# Fitting a helical minibinder to an archaeal cyclophilin-like domain

A protein surface built largely from strands poses a mixed chemical problem for a helix. At this site, aromatic rings lay beside small glycine and alanine residues, an exposed backbone edge and an arginine, with leucine, histidine and proline in the neighbouring loops. The target was a cyclophilin TM1367-like domain-containing protein from a Candidatus Bathyarchaeota archaeon, and its partner was a 65-residue minibinder. All structures and binding outcomes here were computed, with no measured affinities behind them.

Target sequence: MAVSKIPVKIIVEGLEESEGVLARILSPRTVDAIVRLLPLEGRAGVWQGGVYFAVPLKMGAEKPRETVKMGDLAYWPLGSAFCIFFEDMRPHTPVNLIGQITGSIEVFRRVRSGMRIRVERRID

Starting binder sequence: SEEEREKVETAKEMIAFYKKNVRQVVAYYKRKGSSERTIELFLEGARKKLEGMEEELRELERAAQ

Structure prediction before any mutation:
């Protein structure tokens, strides 16, 4: 039985580290696929209320959500992207929730387009 | 400098990526049967964001000269 919650570090070029947790119960197939691909890295796109980066994963919707809350981590099927939300918002297209930020959320408000983001499994 | 040129190239890549995402969202709205008004409002917001990104690119290009 694989671990149901997977701690991760989230590293943004030139900014302080943050942390999160991926939670299988939210979207089991999506979370399993993400975990198998860790570490993930890409250049940030910026939305109002969130940041995202492309990942080498093509999956469809799983328990899709049309709204998100501050601190949510999600996979965006349409854009094949890992998403980090720092505000409550309604994404233009649905997302698969995959976890939550557990460290600083405020760091993500300072991310600019093109900064590198890396997500890696945190091994204690 | 090489750093300035790299920032210009990154900005161009992010504009291209955003344009791709805009096309994907429009295609989604059309498949879902969204109204022309919904699509127009989305594109209006996307145009404004692109204008900001392009202005930033121009600033980076000037700094790289």
């Amino acid at each position: 039985m694989a671990v149901s919650k997977i701690p991760v570090k989230i590293i943004v070029e030139g900014l302080e580290e943050s942390e999160g947790v991926l939670a299988r119960i939210l979207s089991p197939r999506t979370v399993d696929a993400i975990v198998r691909l860790l570490p993930l890295e890409g250049r940030a796109g910026v939305w109002q209320g969130g940041v995202y980066f492309a990942v080498p994963l093509k999956m469809g919707a799983e328990k899709p959500r049309e709204t998100v809350k501050m601190g949510d981590l999600a996979y965006w099927p349409l854009g094949s992207a890992f998403c980090i939300f720092f505000e409550d918002m309604r994404p233009h297209t649905p997302v698969n929730l995959i976890g939550q930020i557990t460290g600083s959320i405020e760091v993500f408000r300072r991310v600019r387009s093109g900064m590198r983001i890396r997500v890696e499994r945190r091994i204690d | 400098s090489e750093e300035e040129r790299e920032k210009v190239e990154t900005a161009k890549e992010m504009i291209a990526f955003y344009k791709k995402n805009v096309r994907q969202v429009v295609a989604y709205y059309k498949r879902k049967g969204s109204s022309e008004r919904t699509i127009e409002l989305f594109l209006e917001g996307a145009r404004k964001k692109l204008e900001g990104m392009e202005e930033e690119l121009r600033e980076l290009e000037r700094a790289a000269q």

The binder's first helix supplied most of the starting interface, and its second helix added contacts through Phe42 and Lys49. A script chose the edits, all in the binder. Each variant was built from and compared with the best design so far, called the template.

## Contacts around the target's strands and His92

The first variant was M14Y+F42H. Binder Met14, in the first helix, had rested against target Arg43 and Gly114, while binder Phe42 had met target His92. Predicted affinity fell sharply, and the variant could not be placed reliably on the target. A rigid tyrosine may have fitted poorly where methionine could bend, or histidine may have been too polar to replace phenylalanine, but the two effects could not be separated.

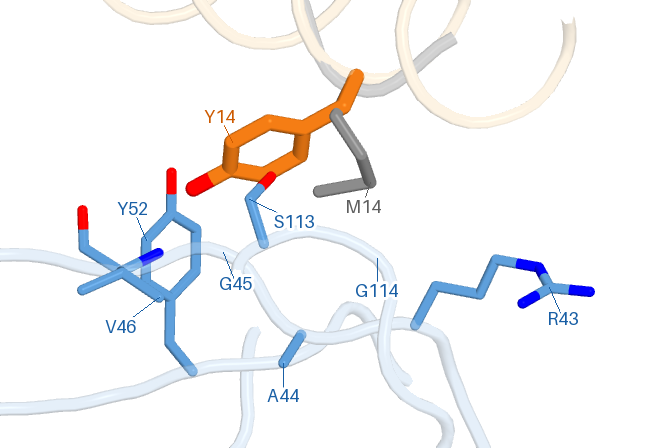
M14Y is overlaid on the template's pose near target Arg43, Tyr52 and Gly114, with the old side chain gray, the new one orange and target residues blue. In every panel, a dashed line is a polar contact in that particular model; a bond that most other predictions lack is treated as absent in the text.

Y18H+Y29N replaced two tyrosines of the first helix, Tyr18 and Tyr29, which had only grazed target Tyr52 and His92, respectively. This variant ranked far lower and yielded no dependable binding geometry. Such light contacts did not explain so large a loss, although the rings may have supported the binder's own fold, and asparagine is generally a poor helix former.

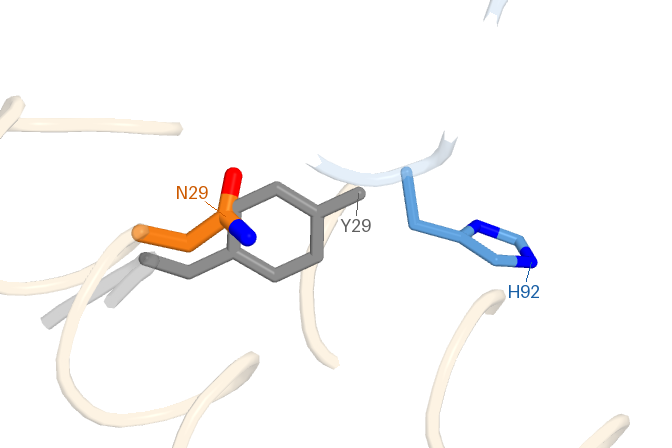
Binder edit Y29N is shown beside target His92.

K49W put an indole ring on the second helix, where Lys49 had formed a hydrogen bond to the backbone of target Val46. The edit was predicted to diminish binding greatly, and the binder's position became uncertain. Tryptophan probably could not reproduce the reach of a slender chain with a polar tip, and its bulk may have crowded the strand.

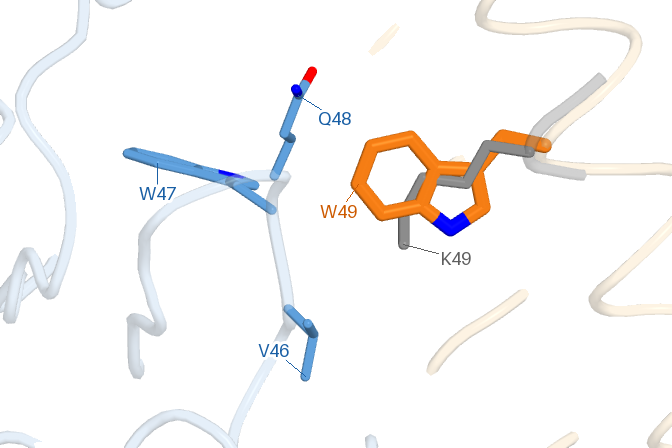
K49W is superimposed on the template's pose beside target Val46, Trp47 and Gln48.

F42Y added a hydroxyl to the binder ring that lay against target His92. The variant ranked worse. Tyr42 still touched His92, so no lost contact accounted for the result, but the hydroxyl may have given up water without finding a new partner.

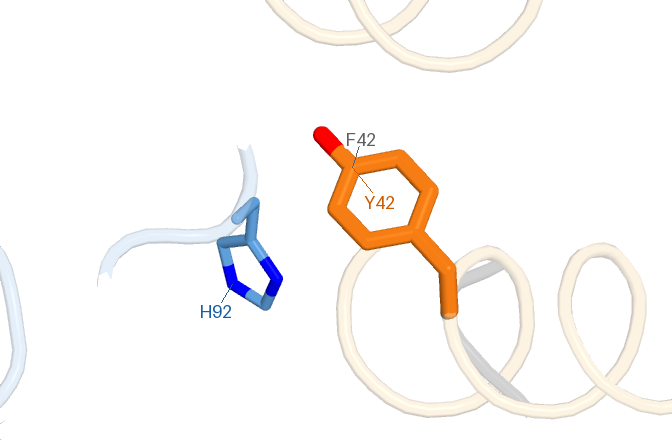
Binder edit F42Y is shown with target His92.

K49Q exchanged the lysine bonded to the backbone of target Val46 for a neutral amide. Predicted affinity was essentially unchanged, and the starting design remained the template. Gln49 made a hydrogen bond to the same backbone. Together with K49W, this suggested that a flexible hydrogen-bonding side chain mattered more here than a positive charge.

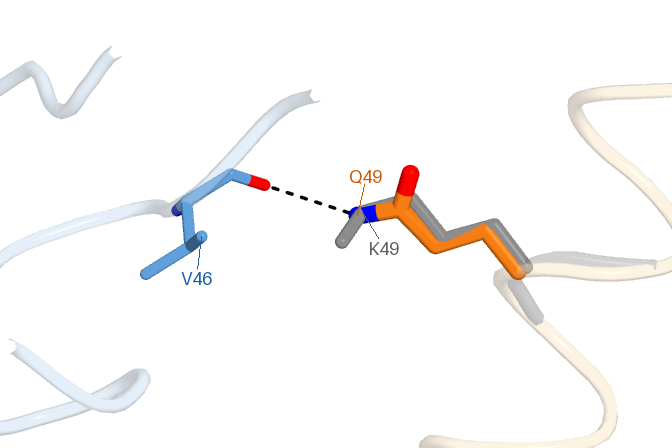
Binder edit K49Q is shown next to target Val46.

## The aromatic patch and its borders

N21M altered the middle of the first helix, where Asn21 had hydrogen-bonded to target Tyr52 and leaned on target Trp76. Predicted affinity rose, and the variant became the template. Met21 lay against target Trp47 and Trp76, while binder Phe17 gained contact with target Phe53 and binder Tyr18 with target Trp47. The bond to Tyr52 disappeared, as did one from binder Gln24 to the backbone of target Leu78. Broader nonpolar contact with the aromatic patch apparently outweighed those losses.

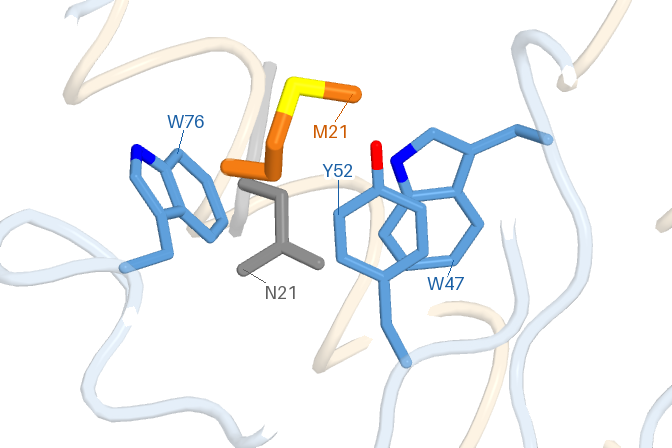
N21M is shown among target Trp47, Tyr52 and Trp76.

F17W enlarged a ring one helical turn away, where Phe17 had nestled among target Trp47, Tyr52, Phe53 and Ala81. By the model, this variant was less likely to bind, and it was set aside. Trp17 reached target Ala54 but left Trp47. Binder Met14 lost target Arg43 and Gly114, and binder Val25 traded target His92 for Trp76. The larger ring seemed to shift the helix at the expense of its neighbours.

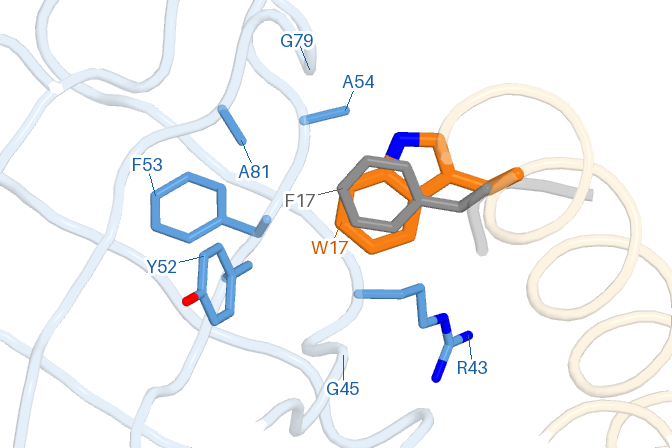
F17W is shown with target residues including Tyr52, Phe53, Ala54 and Ala81.

M14W+F42G enlarged the binder methionine beside target Arg43 and Gly114 and removed the binder ring beside target His92. The pair ranked far worse, with no trustworthy model of the complex. Tryptophan may have been too bulky, and glycine may have both left a gap and loosened the second helix. As with M14Y+F42H, neither edit could be blamed individually.

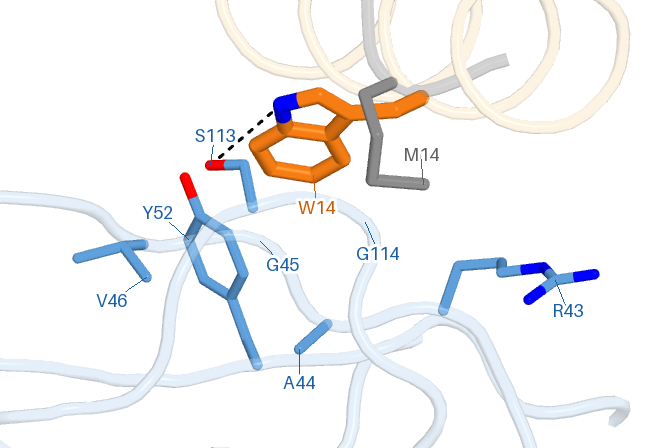
M14W is shown near target Arg43, Gly45, Tyr52 and Gly114.

F17W+Q24L combined the larger ring at the aromatic patch with a replacement for binder Gln24, which still touched target Leu78 but no longer bonded to its backbone. The combination was predicted to boost binding, and both edits entered the template. Trp17 now sat against target Gly45 and Tyr52, and Leu24 against target Leu78. Binder Val25 gained target Trp76, whereas binder Met14 and Tyr28 lost target Arg43 and Leu78, respectively. Since F17W alone had ranked lower, Q24L made the difference in this setting, plausibly by pairing one leucine with another. Whether Trp17 helped once Leu24 was present was not tested.

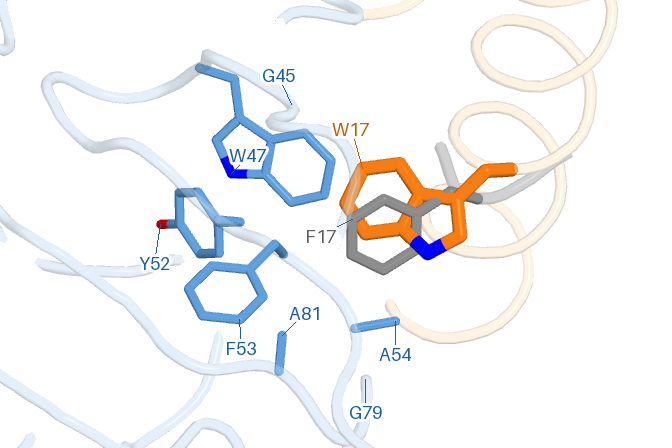
F17W is shown amid target Gly45, Trp47, Tyr52 and Phe53.

## Along the target's Leu78 and His92 loops

E13Y+L24N+Y28F+F42M spanned both helices. Binder Glu13 had brushed target Arg43, Leu24 had met target Leu78, Tyr28 had covered target Thr93 and Pro94, and Phe42 had adjoined target His92. Predicted affinity dropped steeply, and no convincing bound arrangement emerged. A polar asparagine opposite Leu78 was one plausible cause, though any of the edits could have contributed.

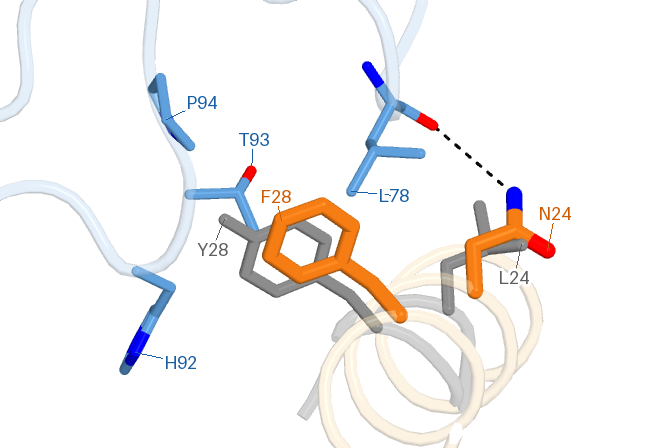
Y28F and L24N are shown with target Leu78, His92, Thr93 and Pro94.

Next came T10I+M21N+V25I+L41R. Binder Thr10 had touched target Arg43 and Gly114; Met21 had touched target Trp47, Trp76 and Gly79; and Val25 had touched target Trp76, His92 and Thr93. Binder Leu41, in the second helix, had no lasting partner on the target. The variant ranked higher, and all four edits were carried forward.

Ile10 and Ile25 kept their predecessors' partners, Asn21 retained only Trp76, and Arg41 stayed out of the interface. Binder Met14 recovered target Arg43, and binder Trp17 gained target Phe53 and Ala54. The isoleucines may have filled space better, and the smaller Asn21 may have left room for Trp17. No edit was isolated, however, so the return to asparagine could also have been a cost that the others covered.

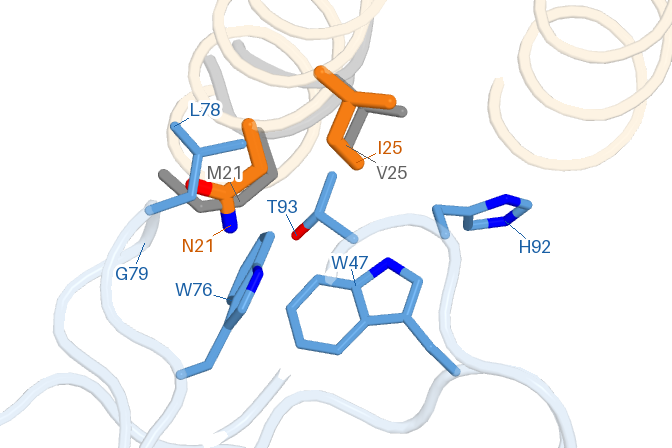
V25I and M21N are shown with target Trp47, Trp76, His92 and Thr93.

E6V+N21V+L24M+Y29L ran along the first helix. Binder Glu6 had formed a salt bridge with target Arg43, and Tyr29 a hydrogen bond with target His92, while Asn21 and Leu24 had rested on target Trp76 and Leu78, respectively. This variant ranked lower. Val21 reached target Trp47 as well as Trp76, and Met24 stayed on Leu78, but Val6 made no persistent contact and Leu29 only skimmed His92. Losing the polar interactions may have cost more than the added nonpolar contact returned.

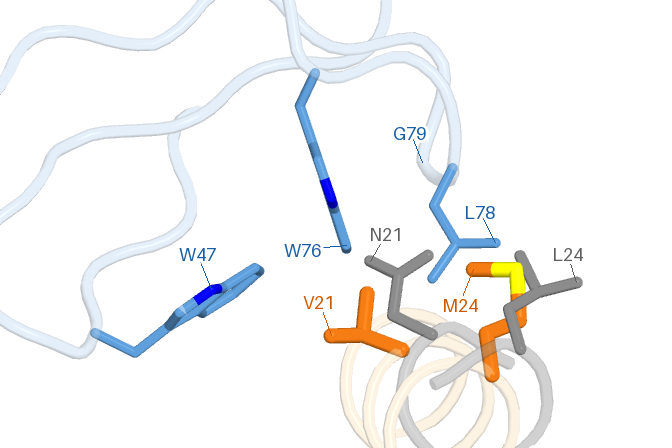
N21V and L24M are shown beside target Trp47, Trp76, Leu78 and Gly79.

## The rim of the interface

E2A+S34K changed binder Glu2, near the amino terminus, and Ser34, in the loop between the helices, neither of which had steadily engaged the target. The ranking hardly moved, and the template was kept. Both new side chains also stayed clear, which probably explained the tolerance. Binder Tyr29 gained packing against target His92 without evident benefit.

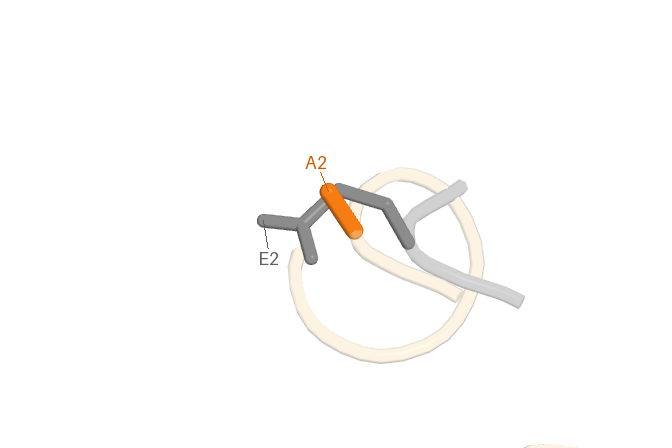
Binder edit E2A is shown with no target residue near enough to draw.

R31F replaced an arginine near the end of the first helix that had made only glancing contact with target Leu78. The model judged this variant much less likely to bind and could not settle on a placement for it. The old contact offered little explanation, although trading a charged, probably exposed side chain for a hydrophobic ring may have disturbed the end of the helix.

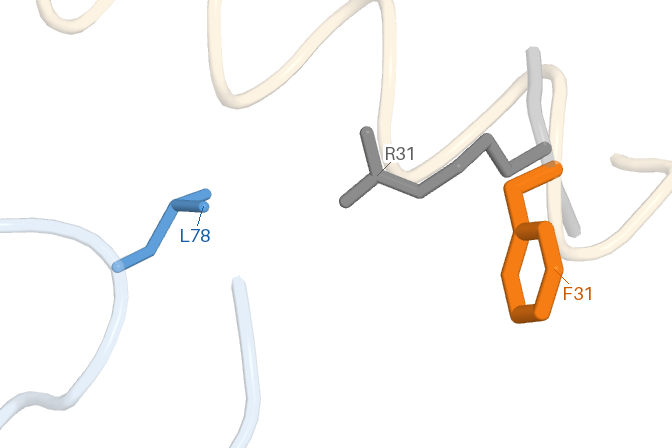
Binder edit R31F is shown near target Leu78.

I10E+R31K put a carboxylate where binder Ile10 had lain against target Arg43 and Gly114, and a lysine in place of the arginine at the fringe of target Leu78. It ranked far worse. Glu10 touched Arg43 and formed a salt bridge with it, but both Glu10 and binder Met14 were out of contact with Gly114, and Lys31 had no stable target partner. The ion pair may not have repaid the lost packing and the cost of partly burying a charge. Yet both variants lacking Arg31 fared very poorly, so its removal could also have been responsible.

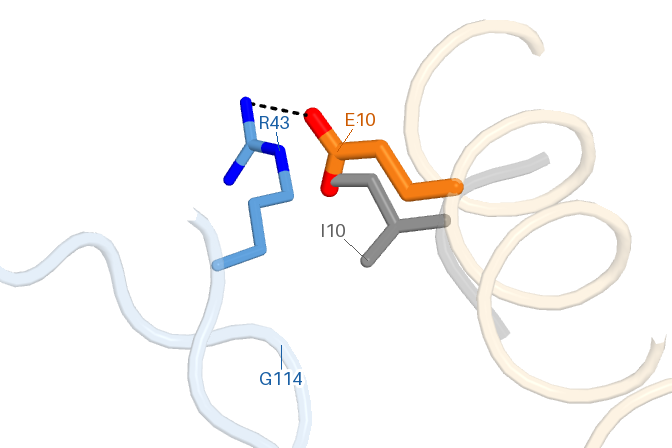
I10E is shown with target Arg43 and Gly114.

E2A alone removed the charge of binder Glu2, which lay outside the interface. Predicted affinity stayed about level, and the edit was not adopted. Ala2 likewise found no partner, consistent with a position that contributed little to recognition.

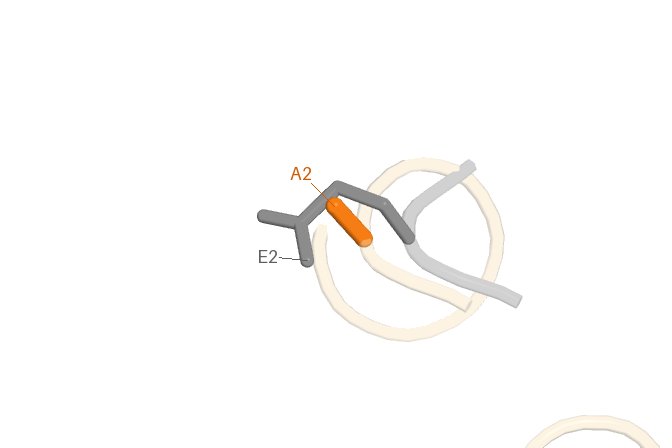
E2A is shown on the binder, with no target residue within drawing range.

## The interface as a whole

The best design was the template produced by T10I+M21N+V25I+L41R. It ranked far higher than the starting design, and its interface was modelled with confidence. Its net edits were T10I+F17W+Q24L+V25I+L41R, since position 21 had returned to asparagine.

Final binder sequence: SEEEREKVEIAKEMIAWYKKNVRLIVAYYKRKGSSERTIERFLEGARKKLEGMEEELRELERAAQ

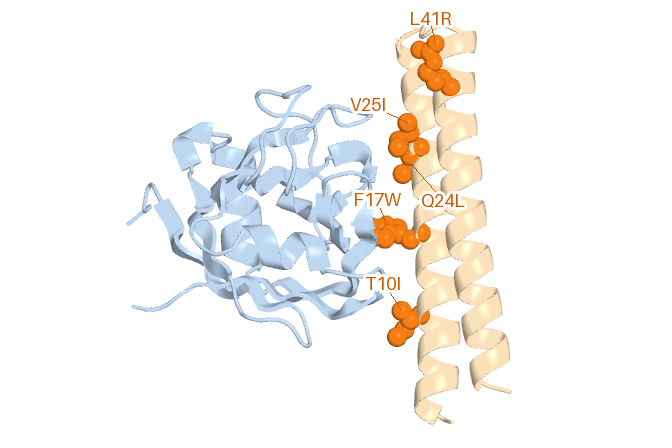
The final complex is shown with the target pale blue, the binder pale orange and the side chains that differ from the start as orange spheres.

The predictions favored a largely nonpolar stripe along the binder's first helix. Ile10 and the flexible Met14 covered target Arg43 and Gly114, aromatic Trp17 and Tyr18 met the patch around target Trp47, and aliphatic Leu24 faced target Leu78. Binder Ile25 and Tyr28 extended the stripe over target Trp76 and the loop from His92 to Pro94. Binder positions 17 and 21 depended on context: tryptophan at 17 advanced only alongside Leu24, and methionine at 21 helped beside Phe17, although the best design carried asparagine.

Around this stripe, the favored design kept an acid at binder position 6 for target Arg43, and Tyr29 and Phe42 for target His92. Position 49 suited a flexible hydrogen-bond donor, lysine or glutamine, for the backbone of target Val46. The predictions argued directly against tryptophan at binder position 49, tyrosine at 42 and phenylalanine at 31. Less certainly, because the edits came in groups, they disfavored large rings at 14, a charge at 10, asparagine at 24, and the loss of Glu6, Tyr18 or Tyr29.